Engineer: The target is a polyketide cyclase from Devosia: MTTDDTVRIEDTLAWRFAGEGRLDPSAPVAASGHIEIARAPEVVWRLLHDVTNWPDIRADVQDVVVLDGGAFTWSAGPIPVRSRFVLTEPGCTLTWCTLAAGLEAVHVYHFEAVGSGTRLDAAESMSGPLAGPAISSAQLQSQIASWLEGIKALAETR

The starting nanobody, numbered sequentially along its chain, is: DVQLVESGGGLVQPGGSLRLSCAASGFSSSVKLLGWFRQAPGKEREFIGAISLSDGSTYYAVSVKGRFTISRDNSKNTLYLQMNSLRPEDTAVYYCAAIVKYGDRDLPLFYWGQGTLVTVSS

Analyst: Each effect rests on a computed rating of a predicted interface, so neither structures nor outcomes are measured.

Engineer: What does Pro108→Tyr in the binder's CDR3 do?

Analyst: It scores below the start, which remains the working design. Neither version is placed reliably on the target, so contacts cannot explain the drop.

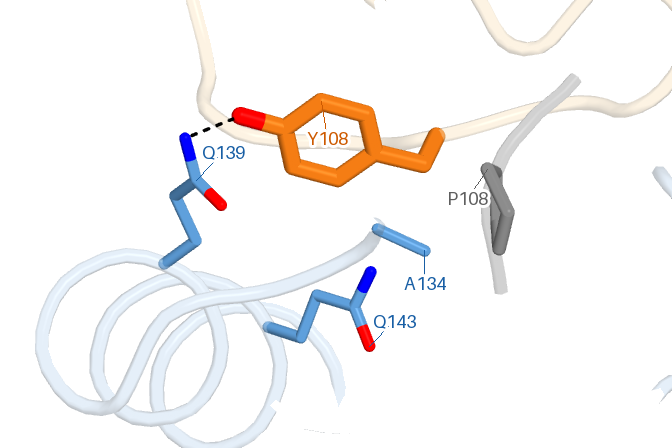
Pro108→Tyr is shown with the old side chain gray, the new one orange, and target Ala134, Gln139 and Gln143 blue. Each close-up shows one of several predicted models, with close polar atoms joined by dashes; the text follows the consensus of the predictions, so the two can differ.

Engineer: How about Leu33→Glu in CDR1 with Ile99→Met, Asp104→Tyr and Arg105→His in CDR3?

Analyst: The predicted effect is negative, and none is kept. The binder's placement is still uncertain, and the four mutations cannot be judged separately.

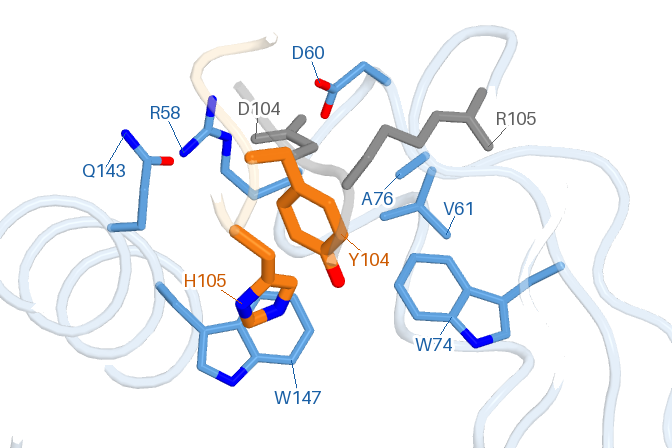
Arg105→His and Asp104→Tyr appear with target Arg58, Trp74 and Gln143, the old binder overlaid on the new pose.

Engineer: And Tyr59→Phe in CDR2 with Asp104→Ala, Asp106→Asn and Phe110→Ala in CDR3?

Analyst: This candidate scores below the start and is set aside. It removes a hydroxyl, two negative charges and an aromatic ring, but there is no dependable pose to show which matters.

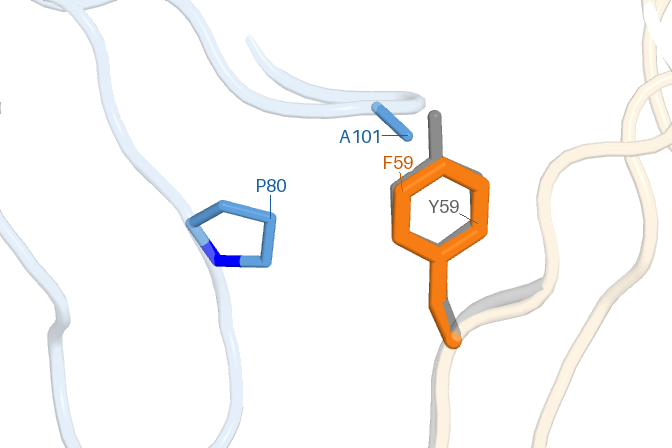
Tyr59→Phe appears with target Pro80 and Ala101, the old binder overlaid on the new pose.

Engineer: What happens with Lys101→Glu in CDR3?

Analyst: The predicted effect is positive, and Glu101 enters the working design. The binder now takes a credible pose, with Glu101 against target Gln139. Since the charge reverses, either gaining the acid or losing the lysine could be responsible.

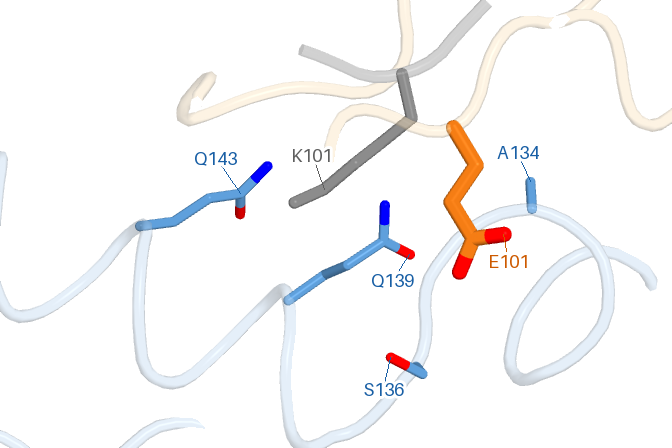
Lys101→Glu is shown with target Ala134, Ser136, Gln139 and Gln143.

Engineer: What about its neighbor, Tyr102→Ala?

Analyst: It scores above the working design and is carried forward. Tyrosine only grazes target Gln139. Alanine rests against target Ile135, and its backbone hydrogen-bonds to Gln139 and to the backbone of Ala134. Binder Gly103 also gains a backbone hydrogen bond to target Gln143, though Glu101 loses its packing. A small side chain probably lets the loop's main chain approach closely enough to form these bonds.

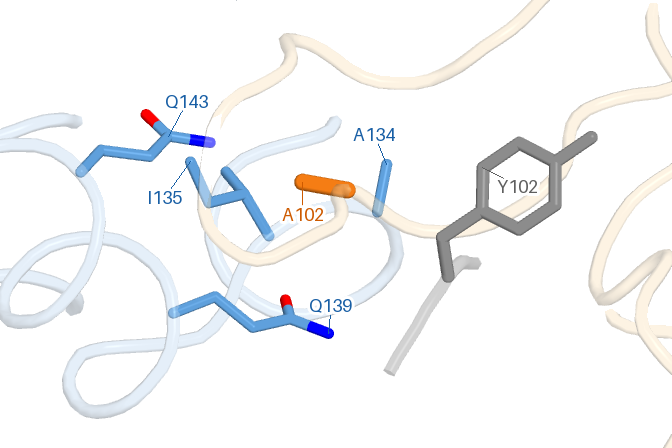
Tyr102→Ala appears with target Ala134, Ile135 and Gln139, the old binder overlaid on the new pose.

Engineer: How does Arg105→Lys in CDR3 fare?

Analyst: The predicted effect is neutral, so arginine stays. Its hydrogen bond to target Ser146 gives way to faint contact with Ser146 and Gln143, suggesting that this bond contributes little.

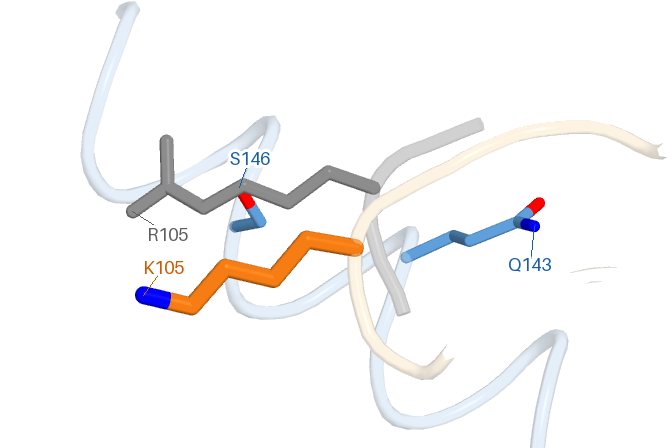
Arg105→Lys is shown with target Gln143 and Ser146.

Engineer: And Glu101→Met?

Analyst: It scores about level with the working design, which keeps glutamate. Methionine lies against target Ala134, Ile135 and Gln139, whereas glutamate only brushes Ala134 and Gln139. Since an uncharged residue does as well, the earlier gain here may owe more to removing lysine than to adding an acid.

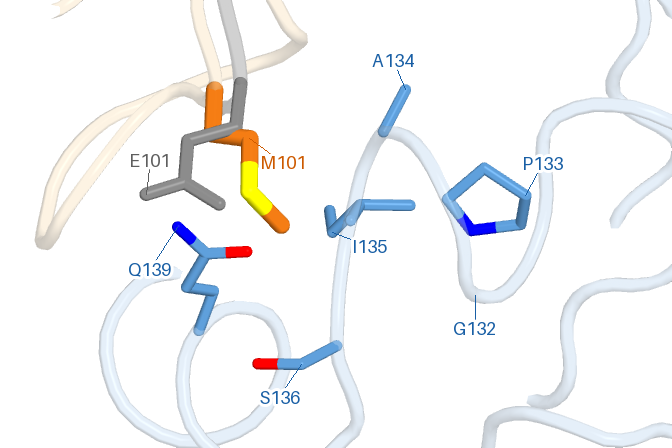
Glu101→Met is shown with target Ala134, Ile135 and Gln139.

Engineer: What comes of Leu33→Asp in CDR1 with Asp106→Ile, Leu107→Phe and Phe110→Ile in CDR3?

Analyst: The predicted effect is positive, and all four are adopted. Position 106 trades a backbone hydrogen bond to target Gln143 for one to Asp60, and the isoleucine nestles against Arg58, Asp60 and Trp74. Where Leu107 makes only glancing contacts, Phe107 meets target Ile79, Ala100 and Leu103, nonpolar residues well suited to a ring.

By contrast, Asp33 loses leucine's packing against target Pro133 and Ala134, and Ile110 loses phenylalanine's against target Ala101. Elsewhere, binder Tyr59 reaches target Leu130, binder Glu44 leaves target Pro80, and Ala102 loses its bond to target Gln139. The new hydrophobic contacts plausibly outweigh the losses, but no mutation is isolated.

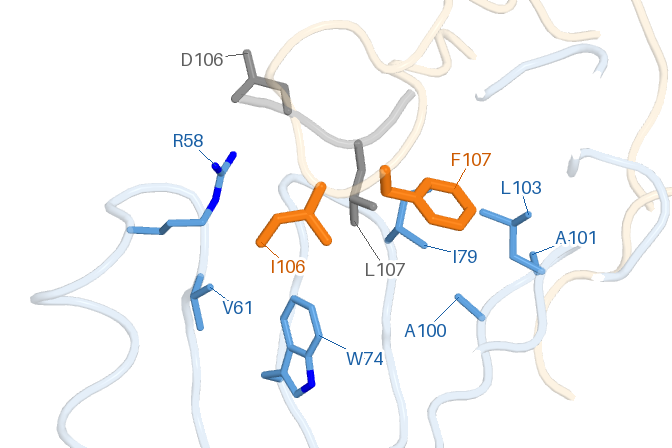
Asp106→Ile and Leu107→Phe are shown with target Arg58, Trp74, Ile79, Ala100 and Leu103.

Engineer: What if Asp33→Leu and Ile110→Phe reverse two of those?

Analyst: That scores above the working design and replaces it. Leu33 again covers target Pro133 and Ala134, and Phe110 engages target Ile79, Ala101 and Leu130, where aspartate and isoleucine hardly reach the surface. These nonpolar patches seem to prefer the larger hydrophobic groups. Ile106 adds target Ala76 and Phe107 adds target Val81, while a few contacts lapse, including the hydrogen bond to target Asp60.

Only Ile106 and Phe107 remain from the previous four mutations, so they help as a pair.

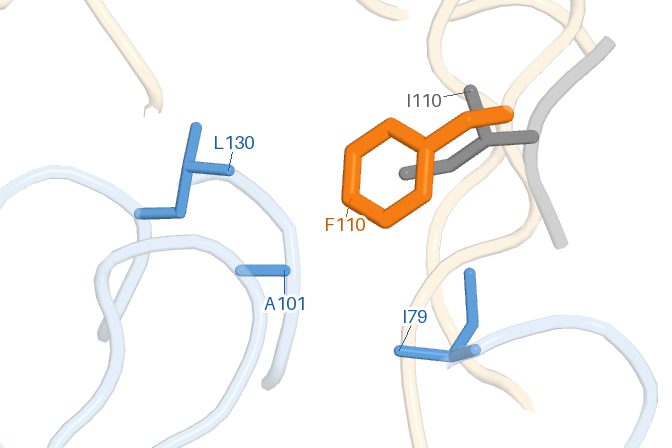
Ile110→Phe is shown with target Ile79, Ala101 and Leu130.

Engineer: How does Ala102→Val in CDR3 compare?

Analyst: It scores below the working design, so alanine stays. Valine keeps the backbone bond to target Ala134 and the contact with Ile135, and adds Gln139. However, binder Gly103 loses its bond to target Gln143 and Glu101 comes off target Ala134, even as Ile106 gains backbone bonds to target Asp60 and Gln143. The branched side chain may shift a closely fitted loop.

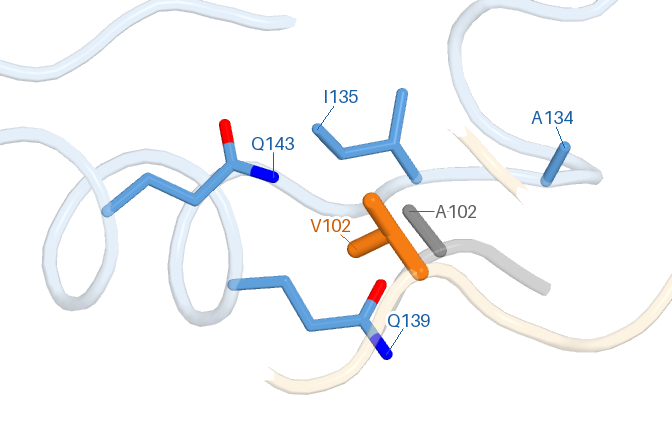
Ala102→Val is shown with target Ala134, Ile135, Gln139 and Gln143.

Engineer: What about Tyr59→Phe in CDR2 with Ala102→Gly, Gly103→Ser and Ile106→Arg in CDR3?

Analyst: The predicted effect is strongly negative, and the working design stands. Arg106 forms a salt bridge with target Glu124, but gives up Trp74 and Ala76 and brings a positive charge beside target Arg58. Gly102 loses alanine's hold on target Ala134 and Ile135. Phe59 loses target Pro129, while Ser103 preserves the backbone bond to target Gln143. Repulsion, lost packing and a looser loop could all contribute.

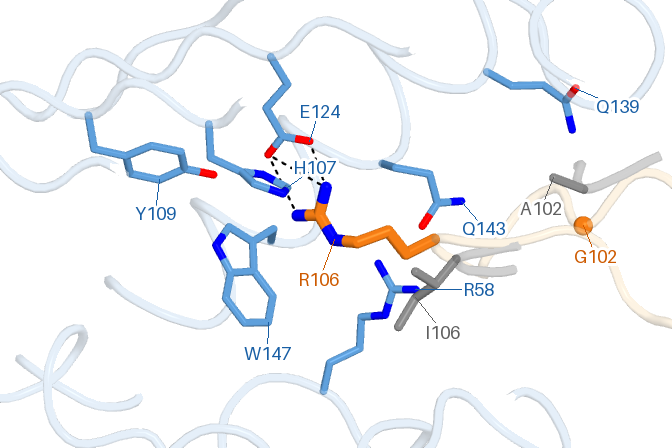
Ile106→Arg and Ala102→Gly are shown with target Arg58, Glu124, Gln139 and Gln143.

Engineer: And Tyr59→Phe with the CDR3 mutations Glu101→Gly, Asp104→Ala and Phe107→Gly?

Analyst: This candidate scores far below the working design and is dropped. Gly107 vacates the patch formed by target Ala76, Val81, Ala100 and Leu103. Positions 101 and 104 lose their hydrogen bonds to target Gln139 and Arg58 respectively, and Phe59 again loses target Pro129. Removing the ring at 107 is a likely cost, though its share is unknown.

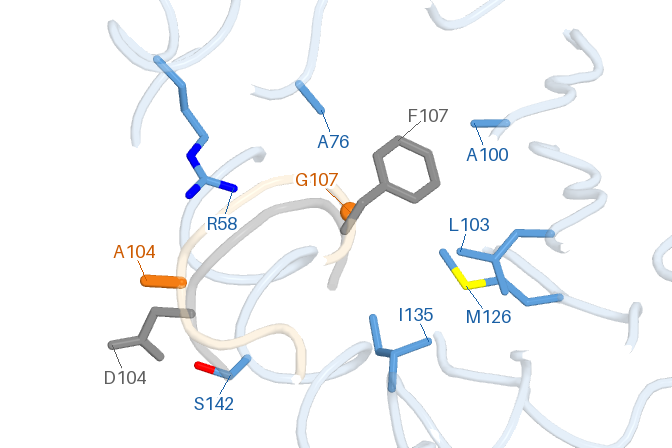
Phe107→Gly and Asp104→Ala are shown with target Arg58, Ala76, Ala100 and Leu103.

Engineer: What do Ala102→Phe and Pro108→Phe do together in CDR3?

Analyst: Their predicted effect is strongly negative, so neither is kept. Alanine and proline both sit against target Ala134 and Ile135, and with two phenylalanines the binder has no reliable placement. Crowding would fit the results for tyrosine and valine at 102, but losing proline's rigidity may matter too.

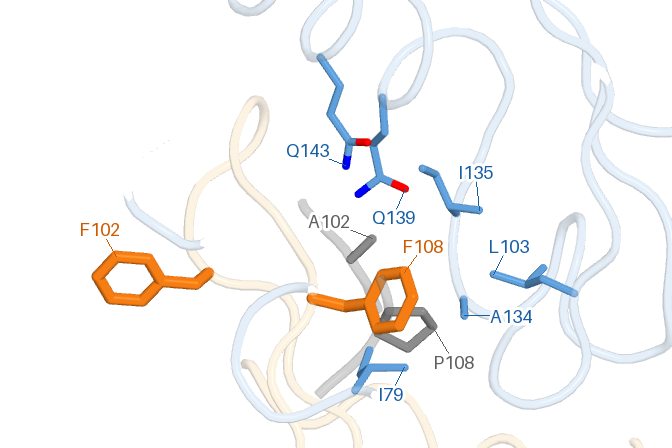
Pro108→Phe and Ala102→Phe are shown with target Ile79, Ala134, Ile135 and Gln139.

Engineer: How about Leu33→Phe in CDR1 with Gly103→Trp, Asp104→Gln and Pro108→Gly in CDR3?

Analyst: It scores far below the working design, which is unchanged. The original residues pack along target Pro133 to Ile135 and make backbone bonds to Gln143 and Arg58. The candidate has no trustworthy pose, so added bulk and altered loop flexibility are only possible explanations.

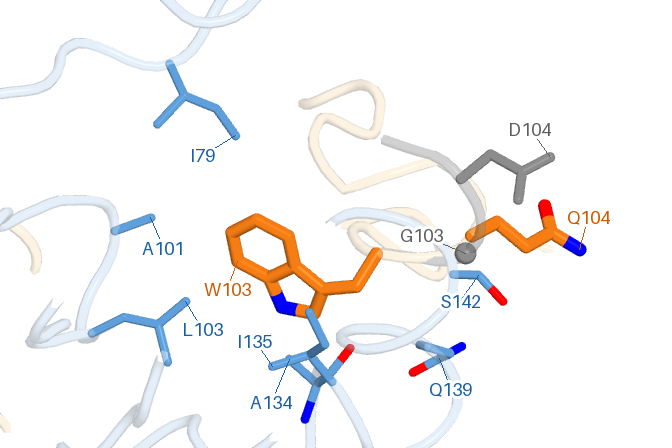
Gly103→Trp and Asp104→Gln are shown with target Ala134, Ile135, Gln139 and Ser142.

Engineer: What does Asp104→Ser do alone?

Analyst: The predicted effect is about nil, and aspartate stays. Both residues hydrogen-bond to target Arg58 through their backbone, which may be why the negative charge is dispensable.

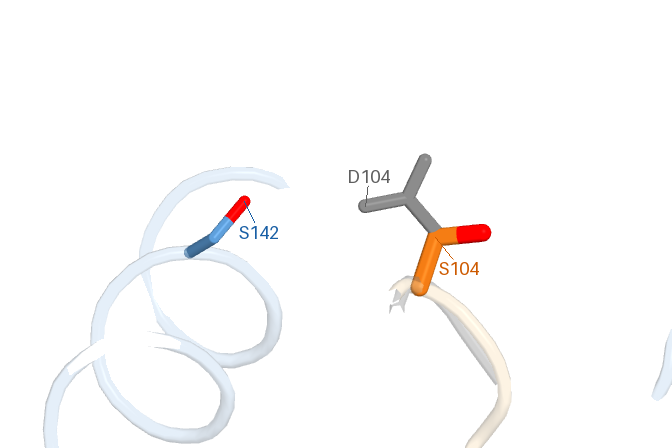
Asp104→Ser is shown with target Ser142.

Engineer: And Ile99→Asp, near the base of CDR3?

Analyst: It scores far below the working design, so isoleucine stays. Ile99 only skims target Leu130 and Ala134, and aspartate only Ala134. The larger changes are nearby: Ala102 loses its backbone bond to target Ala134 and its contact with Ile135, and Glu101 also leaves Ala134, which binder Lys32 now engages. Isoleucine may support the loop's shape in a way a charged residue cannot.

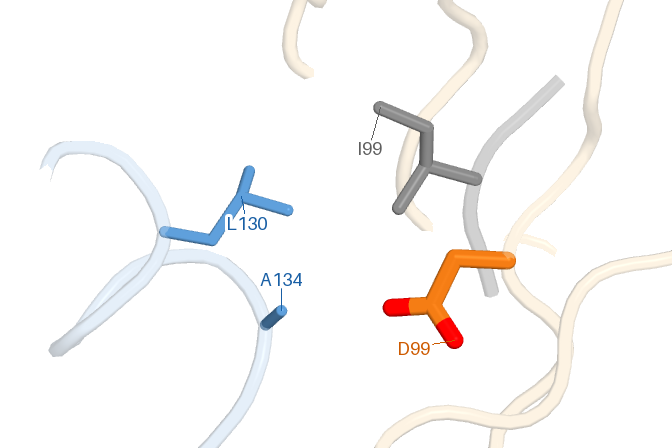
Ile99→Asp is shown with target Leu130 and Ala134.

Engineer: What happens with Leu33→Trp in CDR1?

Analyst: The predicted effect is strongly negative, and leucine is retained. Leucine fits against target Pro133 and Ala134, whereas tryptophan leaves the binder's position uncertain. Its double ring is probably too large for that space.

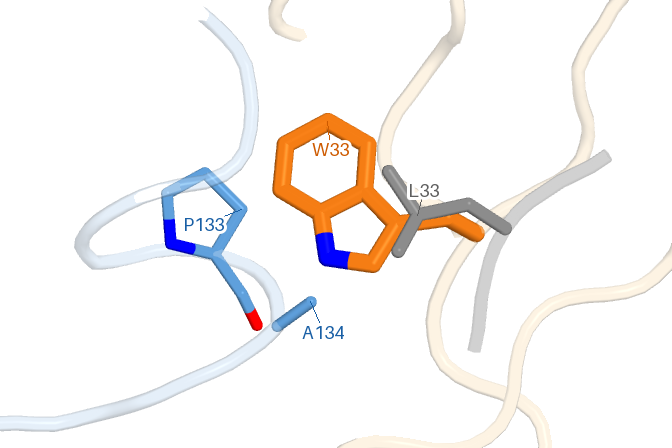
Leu33→Trp is shown with target Pro133 and Ala134.

Engineer: How do Arg105→Asp and Phe107→Tyr in CDR3 fare?

Analyst: Together they score below the working design and are not adopted. Tyr107 leaves target Val81, Ala100 and Leu103 for Arg58, Asp60 and Trp74, keeping Ala76. Asp105 swaps a backbone bond to target Gln143 for one to Arg58 and also bonds to Ser146, while binder Leu109 picks up target Pro78. The tyrosine hydroxyl may be unwelcome in the nonpolar patch, but the charge reversal at 105 could also contribute.

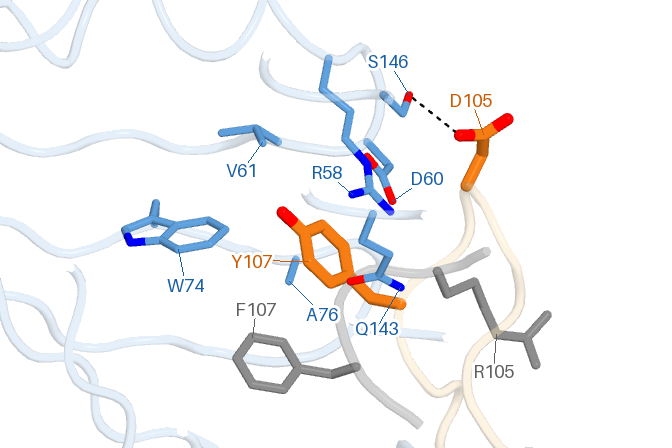
Phe107→Tyr and Arg105→Asp are shown with target Arg58, Asp60, Trp74 and Ser146.

Engineer: Which candidate is best overall?

Analyst: The one carrying Lys101→Glu, Tyr102→Ala, Asp106→Ile and Leu107→Phe. It scores far above the start, with moderate confidence in its predicted interface. Its sequence is: DVQLVESGGGLVQPGGSLRLSCAASGFSSSVKLLGWFRQAPGKEREFIGAISLSDGSTYYAVSVKGRFTISRDNSKNTLYLQMNSLRPEDTAVYYCAAIVEAGDRIFPLFYWGQGTLVTVSS

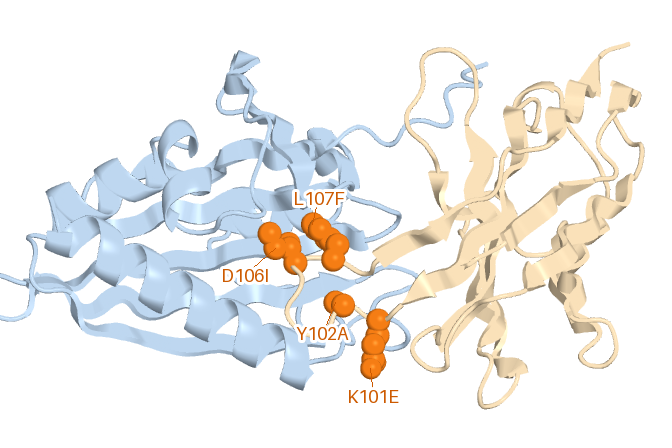
The final complex is shown with the target pale blue, the binder pale orange and the side chains that differ from the start as orange spheres.

Engineer: What does this target want from a binder?

Analyst: The predictions favor hydrophobic side chains along CDR3: Ile106 against target Trp74, Ala76, Arg58 and Asp60, Phe107 against target Ala76, Val81, Ala100 and Leu103, and Phe110 against target Ile79, Ala101 and Leu130. Binder Leu33, Phe47, Tyr59 and Pro108 cover the target loop from Pro129 to Ile135. Framework Lys43 and Glu44 add salt bridges to target Asp4 and Arg82, though no candidate tests them.

They also favor a close backbone approach, with a small alanine at binder position 102 bonding to target Ala134, positions 103 to 105 bonding to target Gln143 and Arg58, and nonpolar Ile99 apparently supporting the loop. The binder tolerates methionine at 101, serine at 104 and lysine at 105.

The predictions disfavor lysine at 101, residues larger than alanine at 102, aspartate at 99 and tryptophan at 33. Arginine at 106, glycine or tyrosine at 107, and replacing Pro108 also look unfavorable, although that evidence comes mostly from combined mutations.